Side-chain edits to a minibinder against a glutaredoxin domain-containing protein

The target was a glutaredoxin domain-containing protein from Bacteria candidate phyla.

Target sequence: MSKITIYSTATCGYCKMLKSYLQSKDIDYDEKHADQDQKLAEELYEKSGQLGVPFTIIEKEDGTVEKVLGFDRNKINSVLGIA

Starting binder sequence: NNPNSPEGRRSRRVRRRLGRRLRRLKRRLEEEWLESDSEELRLEIVAYAADVQNNLNALQLPDEELDMIEDYVEREIERYRRALERVRAR

Predicted complex (target, then binder):
Amino acid sequence: MSKITIYSTATCGYCKMLKSYLQSKDIDYDEKHADQDQKLAEELYEKSGQLGVPFTIIEKEDGTVEKVLGFDRNKINSVLGIA
Amino acid sequence: NNPNSPEGRRSRRVRRRLGRRLRRLKRRLEEEWLESDSEELRLEIVAYAADVQNNLNALQLPDEELDMIEDYVEREIERYRRALERVRAR
């Protein structure tokens, strides 16, 4: 089972769309609010090289880590095996 | 939809121009974030940078109302430019 982490902010419309999409597929995720905690903003910058959200990290069971900037539905589907 | 029509070429040109301006603003905000030692200011900058990214994402969607999107994004760019000026004045 993949572990999914989404960095987000309170006003991020595409973050809401991504979360709604995953919820519609009954897919769990953790959320890190980069606009509320300096350490989370630093973590976002460290892992992605930039401050834009949504930024999604998908840790697959085989140990591979995929990183997706923005609401890239095709990439999300491909990594998670959603048709 | 003919991407080589006059309308299609105008749409691509507008999206590229707005995209470059938004990406430049985002990078400038990120530079201020890196240089700031104020936790309050850094969190404010994160919110603006994220908002700029949302407008970048919006420019990638099919545009049936390009003039409205262009006007909206231009107003957002002016808002971000003012925010950057306030950040730098501190």
């Amino acid at each position: 089972m993949s572990k999914i982490t989404i960095y987000s902010t309170a006003t991020c419309g595409y973050c809401k769309m991504l979360k709604s999409y995953l919820q519609s597929k009954d897919i769990d995720y953790d959320e890190k609010h980069a606009d509320q905690d300096q350490k989370l903003a630093e973590e976002l910058y460290e892992k992605s090289g930039q401050l834009g959200v949504p930024f999604t990290i998908i840790e697959k069971e085989d140990g591979t880590v995929e990183k997706v900037l923005g609401f890239d539905r095709n990439k999300i589907n491909s990594v998670l095996g959603i048709a | 939809n003919n991407p080589n029509s006059p309308e299609g070429r105008r749409s691509r040109r507008v999206r590229r121009r707005l995209g470059r301006r938004l990406r430049r603003l985002k990078r400038r905000l990120e530079e201020e974030w890196l240089e700031s030692d104020s936790e309050e200011l850094r969190l404010e900058i994160v919110a603006y940078a994220a908002d700029v990214q949302n407008n970048l994402n919006a420019l990638q969607l099919p545009d049936e109302e390009l003039d409205m999107i262009e006007d909206y994004v231009e107003r957002e760019i002016e808002r971000y430019r003012r925010a950057l000026e306030r950040v730098r004045a501190r």

However plausible they look, the structures and binding effects here were all computed rather than measured.

Step 1. Predicted binding after V to Y at position 46, in binder helix 2, was worse than that of the incumbent (the best design so far, here the starting one). The valine had rested against target A34 and L51. Tyrosine also reached target T9, D35 and A41 and hydrogen-bonded to the L51 backbone, but the binder shifted, breaking the hydrogen bonds from its K26 to target Q50 and from its E30 to the L51 backbone. Making room for the ring apparently cost more than it returned.

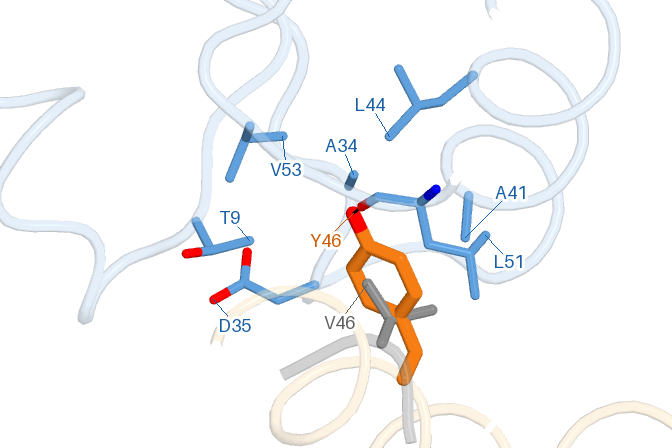
V to Y at position 46, with the old side chain gray, the new one orange, and target residues including T9, A34, D35, A41 and L51 blue. Each close-up shows one of several predicted models, with close polar atoms joined by dashes; the text goes by what most predictions agree on, which may be fewer bonds.

Step 2. Introduced into the incumbent, N to Q at position 54 in helix 2 produced essentially no change in predicted binding and was not kept. Both amides lay against target C12 and Y14 and hydrogen-bonded to the Y14 backbone, which suggested that the site could take an extra methylene as long as the amide remained.

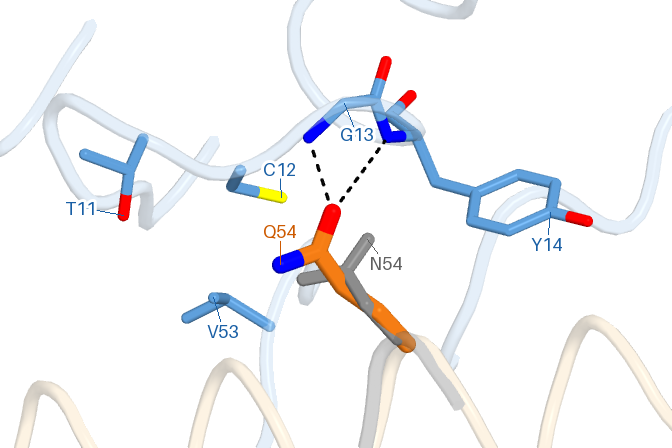
N to Q at position 54, beside target C12, G13, Y14 and V53.

Step 3. The call for E to D at position 30, in helix 1: predicted binding was sharply down. Glutamate had lain along target Q50 and L51, hydrogen-bonding to the L51 backbone, whereas the variant could not be placed reliably on the target. Aspartate has the same charge but is a methylene shorter, so it may have lacked the reach for that bond.

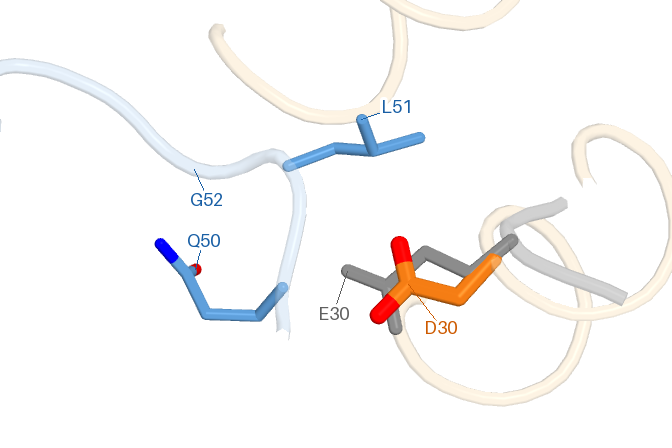
E to D at position 30, with target Q50, L51 and G52.

Step 4. Modelled binding after L to S at position 34, also in helix 1, was far worse than the incumbent's. Leucine had leaned on target Y45, and with serine no dependable complex emerged. A small polar side chain was probably a poor replacement for a hydrophobic one against that aromatic ring.

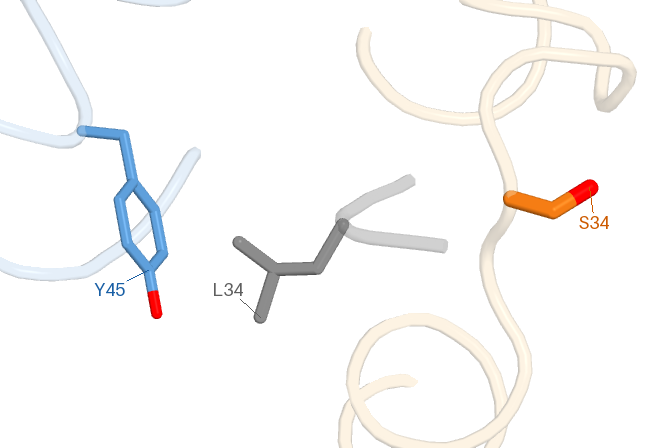
L to S at position 34, laid onto the earlier design's pose beside target Y45.

Step 5. Putting E to S at position 30 into the incumbent produced a loss in predicted binding. Serine only grazed target Y45, Q50 and L51 and lacked the glutamate's backbone hydrogen bond, while binder V46 also lost touch with L51. This again pointed to reach, although the contacts did not explain why serine fared less badly than aspartate.

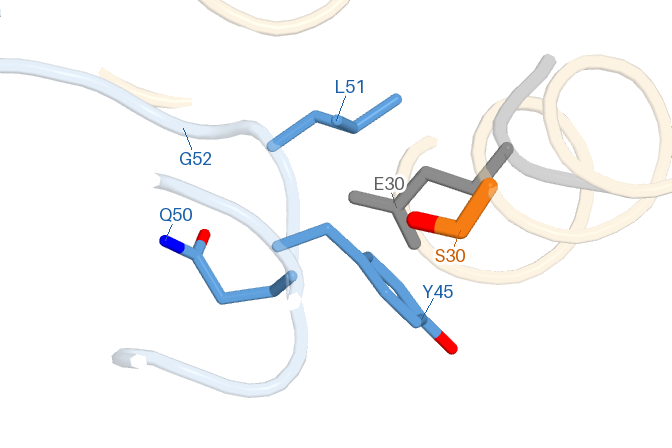
E to S at position 30, near target Y45, Q50 and L51.

Step 6. For K to E at position 26, in helix 1, computed binding was down heavily. Lysine had donated a hydrogen bond to target Q50, which glutamate hardly reached. Binder E30 also gave up its hold on target Q50 and L51, backbone bond included, and met Y45 instead. A new negative charge one helical turn from E30 plausibly pushed that side chain out of place.

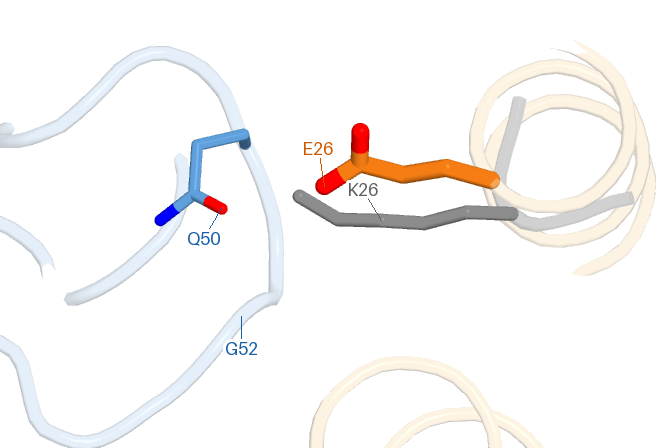
K to E at position 26, with target Q50 and G52.

Step 7. With N to Y at position 54, the binder was predicted to bind worse than the incumbent. The ring sat against target G13 and Y14, but the asparagine's contact with C12 and its hydrogen bond to the Y14 backbone were gone. Since glutamine had preserved both and held level, the amide's fit to this spot seemed more useful than aromatic bulk.

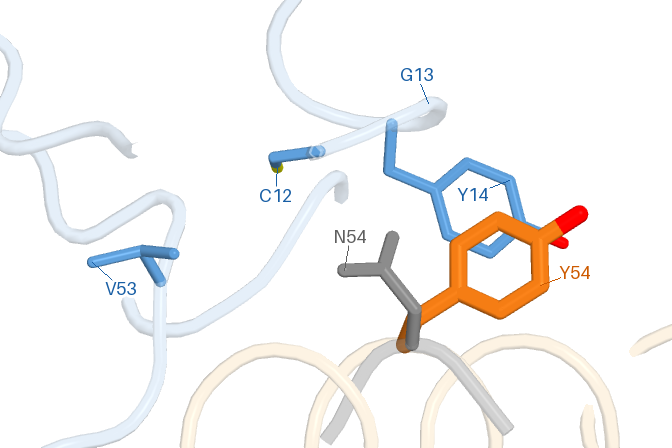
N to Y at position 54, alongside target C12, G13 and Y14.

Step 8. Made in the incumbent, E to K at position 30 produced a loss in modelled binding. Lysine settled against target Y45, leaving the glutamate's partners Q50 and L51. It had length, but it cannot accept a hydrogen bond from a backbone NH. Taken with aspartate and serine, this suggested that the position needed both reach and an acceptor.

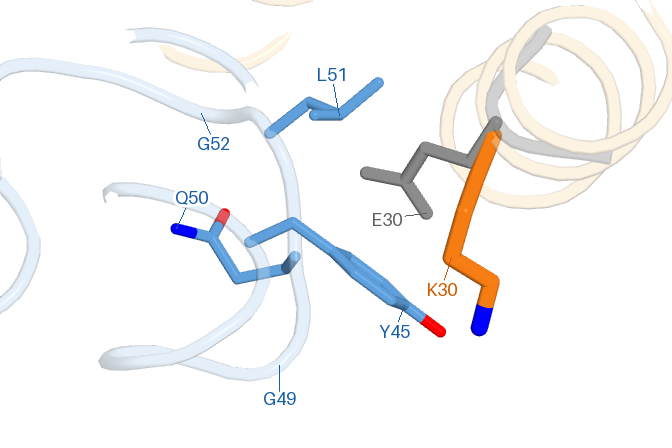
E to K at position 30, with target residues including Y45, Q50 and L51.

Step 9. The call for R to L at position 42, in helix 2: predicted binding was down. Arginine had formed a salt bridge with target E42, whereas leucine offered only contact with target Q38. Losing the positive partner for that acidic residue was the likely cost, and the starting design remained the incumbent.

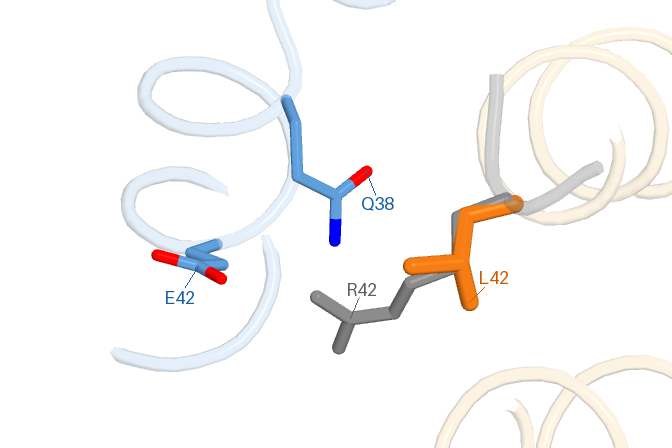
R to L at position 42, next to target Q38 and E42.

Step 10. Predicted binding after W to F at position 33, in helix 1, was better than the incumbent's, and the edit was carried forward. Phenylalanine kept the tryptophan's contacts with target A41, E42 and L51 but dropped Y45. Binder R42 gained a hydrogen bond to target Q38 and nestled against E42, binder L43 picked up target D35, and binder N54 lost contact with target C12. The smaller ring may have let its neighbours seat better while still covering the nonpolar patch.

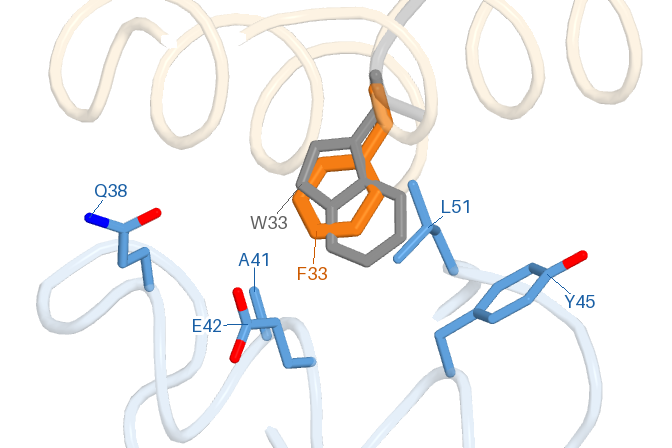
W to F at position 33, among target Q38, A41, E42, Y45 and L51.

Step 11. Introduced into the new incumbent, R to F at position 42 produced a large loss in predicted binding. Arginine had supplied the salt bridge to target E42 and the hydrogen bond to target Q38, and the variant had no trustworthy bound arrangement. Like leucine, phenylalanine could provide neither interaction, and its rigid ring may have been harder to accommodate as well.

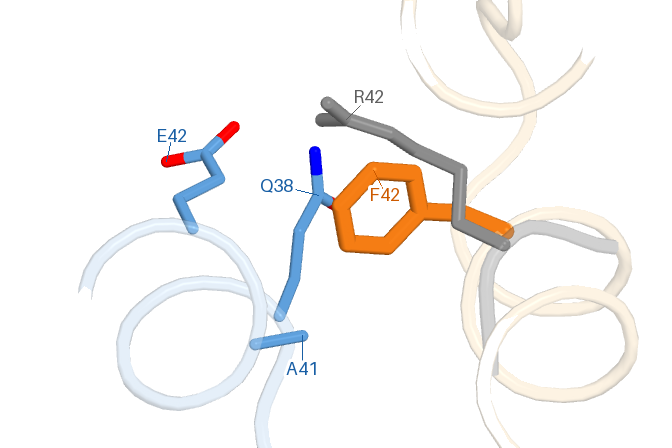
R to F at position 42, with target Q38, A41 and E42.

Step 12. For F to D at position 33, modelled binding was steeply down. The ring had covered target A41, E42 and L51, and with aspartate the binder's placement became uncertain. The edit probably hurt both by stripping hydrophobic surface from A41 and L51 and by setting a negative charge beside E42.

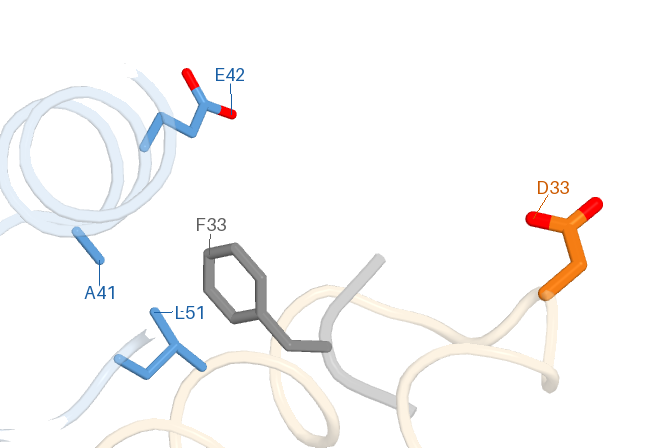
F to D at position 33, laid onto the earlier design's pose with target A41, E42 and L51.

Step 13. After A to M at position 50, in helix 2, computed binding was much worse than the incumbent's. Alanine's methyl group had fitted against target T9. The variant gave no convincing complex to inspect, but the simplest reading was that the helix ran too close to the target here to admit a long side chain.

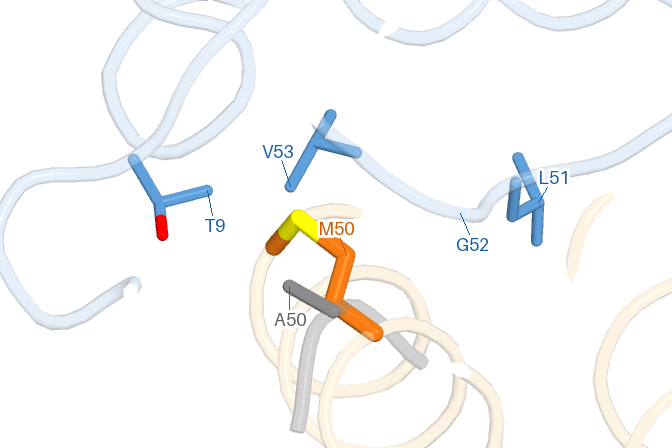
A to M at position 50, near target T9, L51, G52 and V53.

Step 14. Added to the incumbent, V to I at position 73 in helix 3 produced a gain in predicted binding, so it was kept alongside F33. Neither residue touched the target consistently, and the contacts did not explain the gain. The extra methylene might have improved packing within the binder, but that was only a guess.

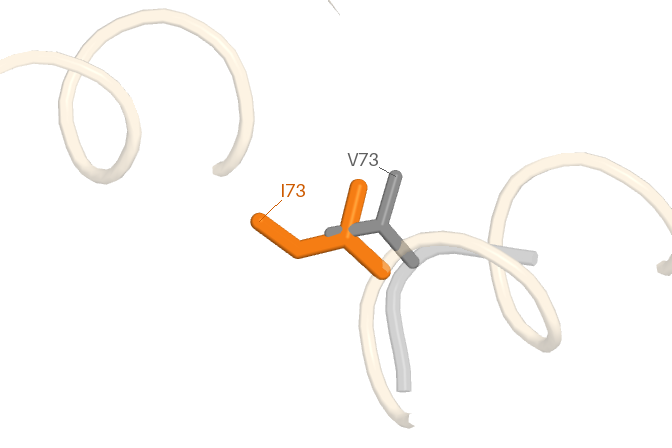
V to I at position 73, with no target residue close enough to be drawn.

Step 15. The call for F to Y at position 33: predicted binding was far down. Phenylalanine had sat against target A41, E42 and L51, yet adding just a hydroxyl left the binder without a reliable docking position. The bulkier tryptophan had been accommodated earlier, so size alone seemed an unlikely cause. More probably, a polar group at the ring's tip clashed or was buried without a partner.

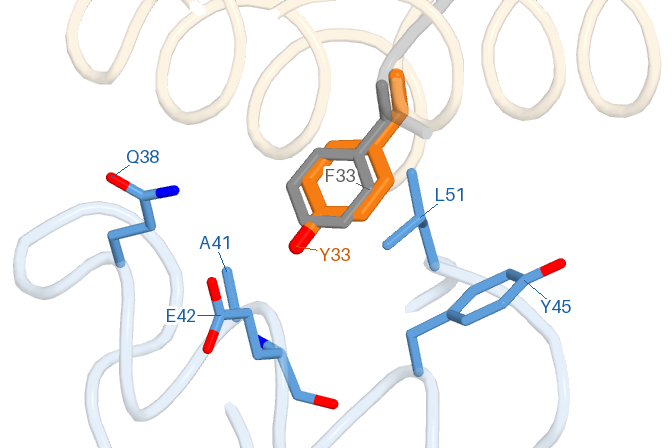
F to Y at position 33, with target Q38, A41, E42, Y45 and L51.

Step 16. Binding after E to D at position 39, in helix 2, was predicted to be worse than the incumbent's. Both acids touched target Q38, but the neighbouring binder R42 traded its hydrogen bond to Q38 for simple contact and no longer lay snugly against target E42. The longer glutamate may have helped hold that arginine in position.

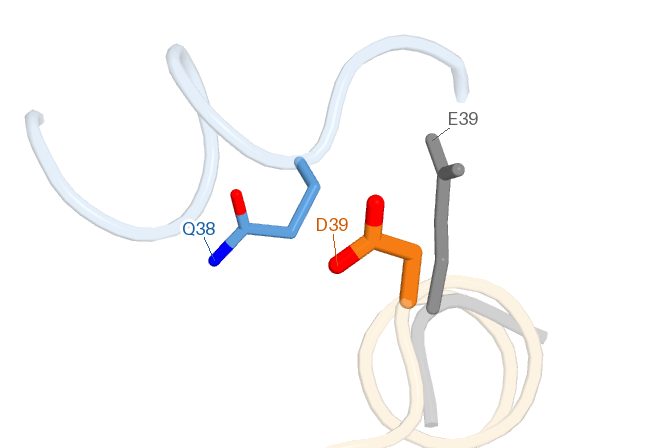
E to D at position 39, beside target Q38.

Step 17. Introduced into the incumbent, N to Q at position 57 in helix 2 produced a gain in modelled binding and was kept. Asparagine had touched only target Y14. Glutamine retained that contact, extended to target G70 and F71, and hydrogen-bonded to the F71 backbone, while binder V46 gained contact with target D35. The extra methylene apparently brought the amide within range of a new backbone partner.

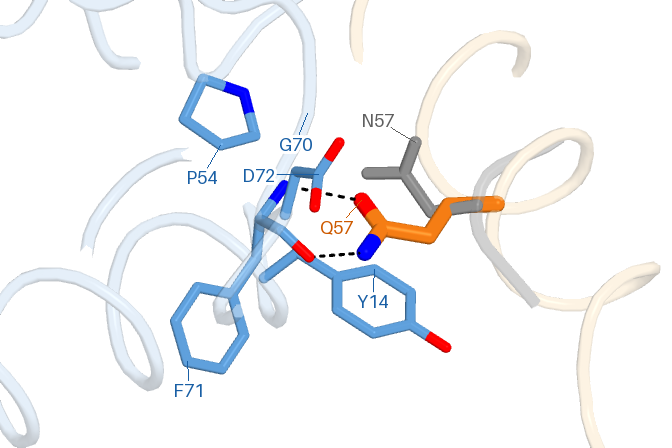
N to Q at position 57, with target residues including Y14, G70 and F71.

The best design overall combined W to F at position 33, V to I at position 73 and N to Q at position 57, and its predicted binding was far better than that of the starting design.

Final binder sequence: NNPNSPEGRRSRRVRRRLGRRLRRLKRRLEEEFLESDSEELRLEIVAYAADVQNNLQALQLPDEELDMIEDYIEREIERYRRALERVRAR

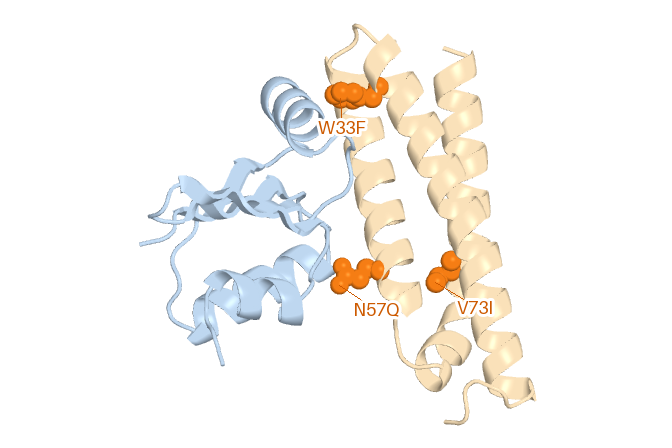
The whole final complex, with the target pale blue, the binder pale orange and the side chains that differ from the start as orange spheres.

The predictions favored an interface carried by binder helices 1 and 2. In helix 1, K26 hydrogen-bonded to target Q50, E30 supplied a long acceptor for the target L51 backbone, and L34 gave target Y45 a hydrophobic partner. Position 33 did best with a plain phenyl ring against target A41, E42 and L51.

In helix 2, they favored arginine at 42 for target E42 and Q38, with glutamate beside it at 39. Compact side chains suited 46 and 50, where valine met target A34 and D35 and alanine met target T9. Amides suited 54 and 57: in the final model, binder N54 bonded to the backbone of target G13, Y14 and V53, and binder Q57 to that of target F71. Away from the interface, isoleucine was preferred to valine at 73.

The edits to avoid, by these predictions, were shortening the acids at 30 or 39, reversing the charge at 26 or 30, replacing R42 with a hydrophobic residue, putting a hydroxyl or acid at 33 or serine at 30 or 34, and placing bulky side chains at 46, 50 or 54. This target appeared to want closely fitted nonpolar groups, flanked by polar side chains long enough to reach its exposed backbone.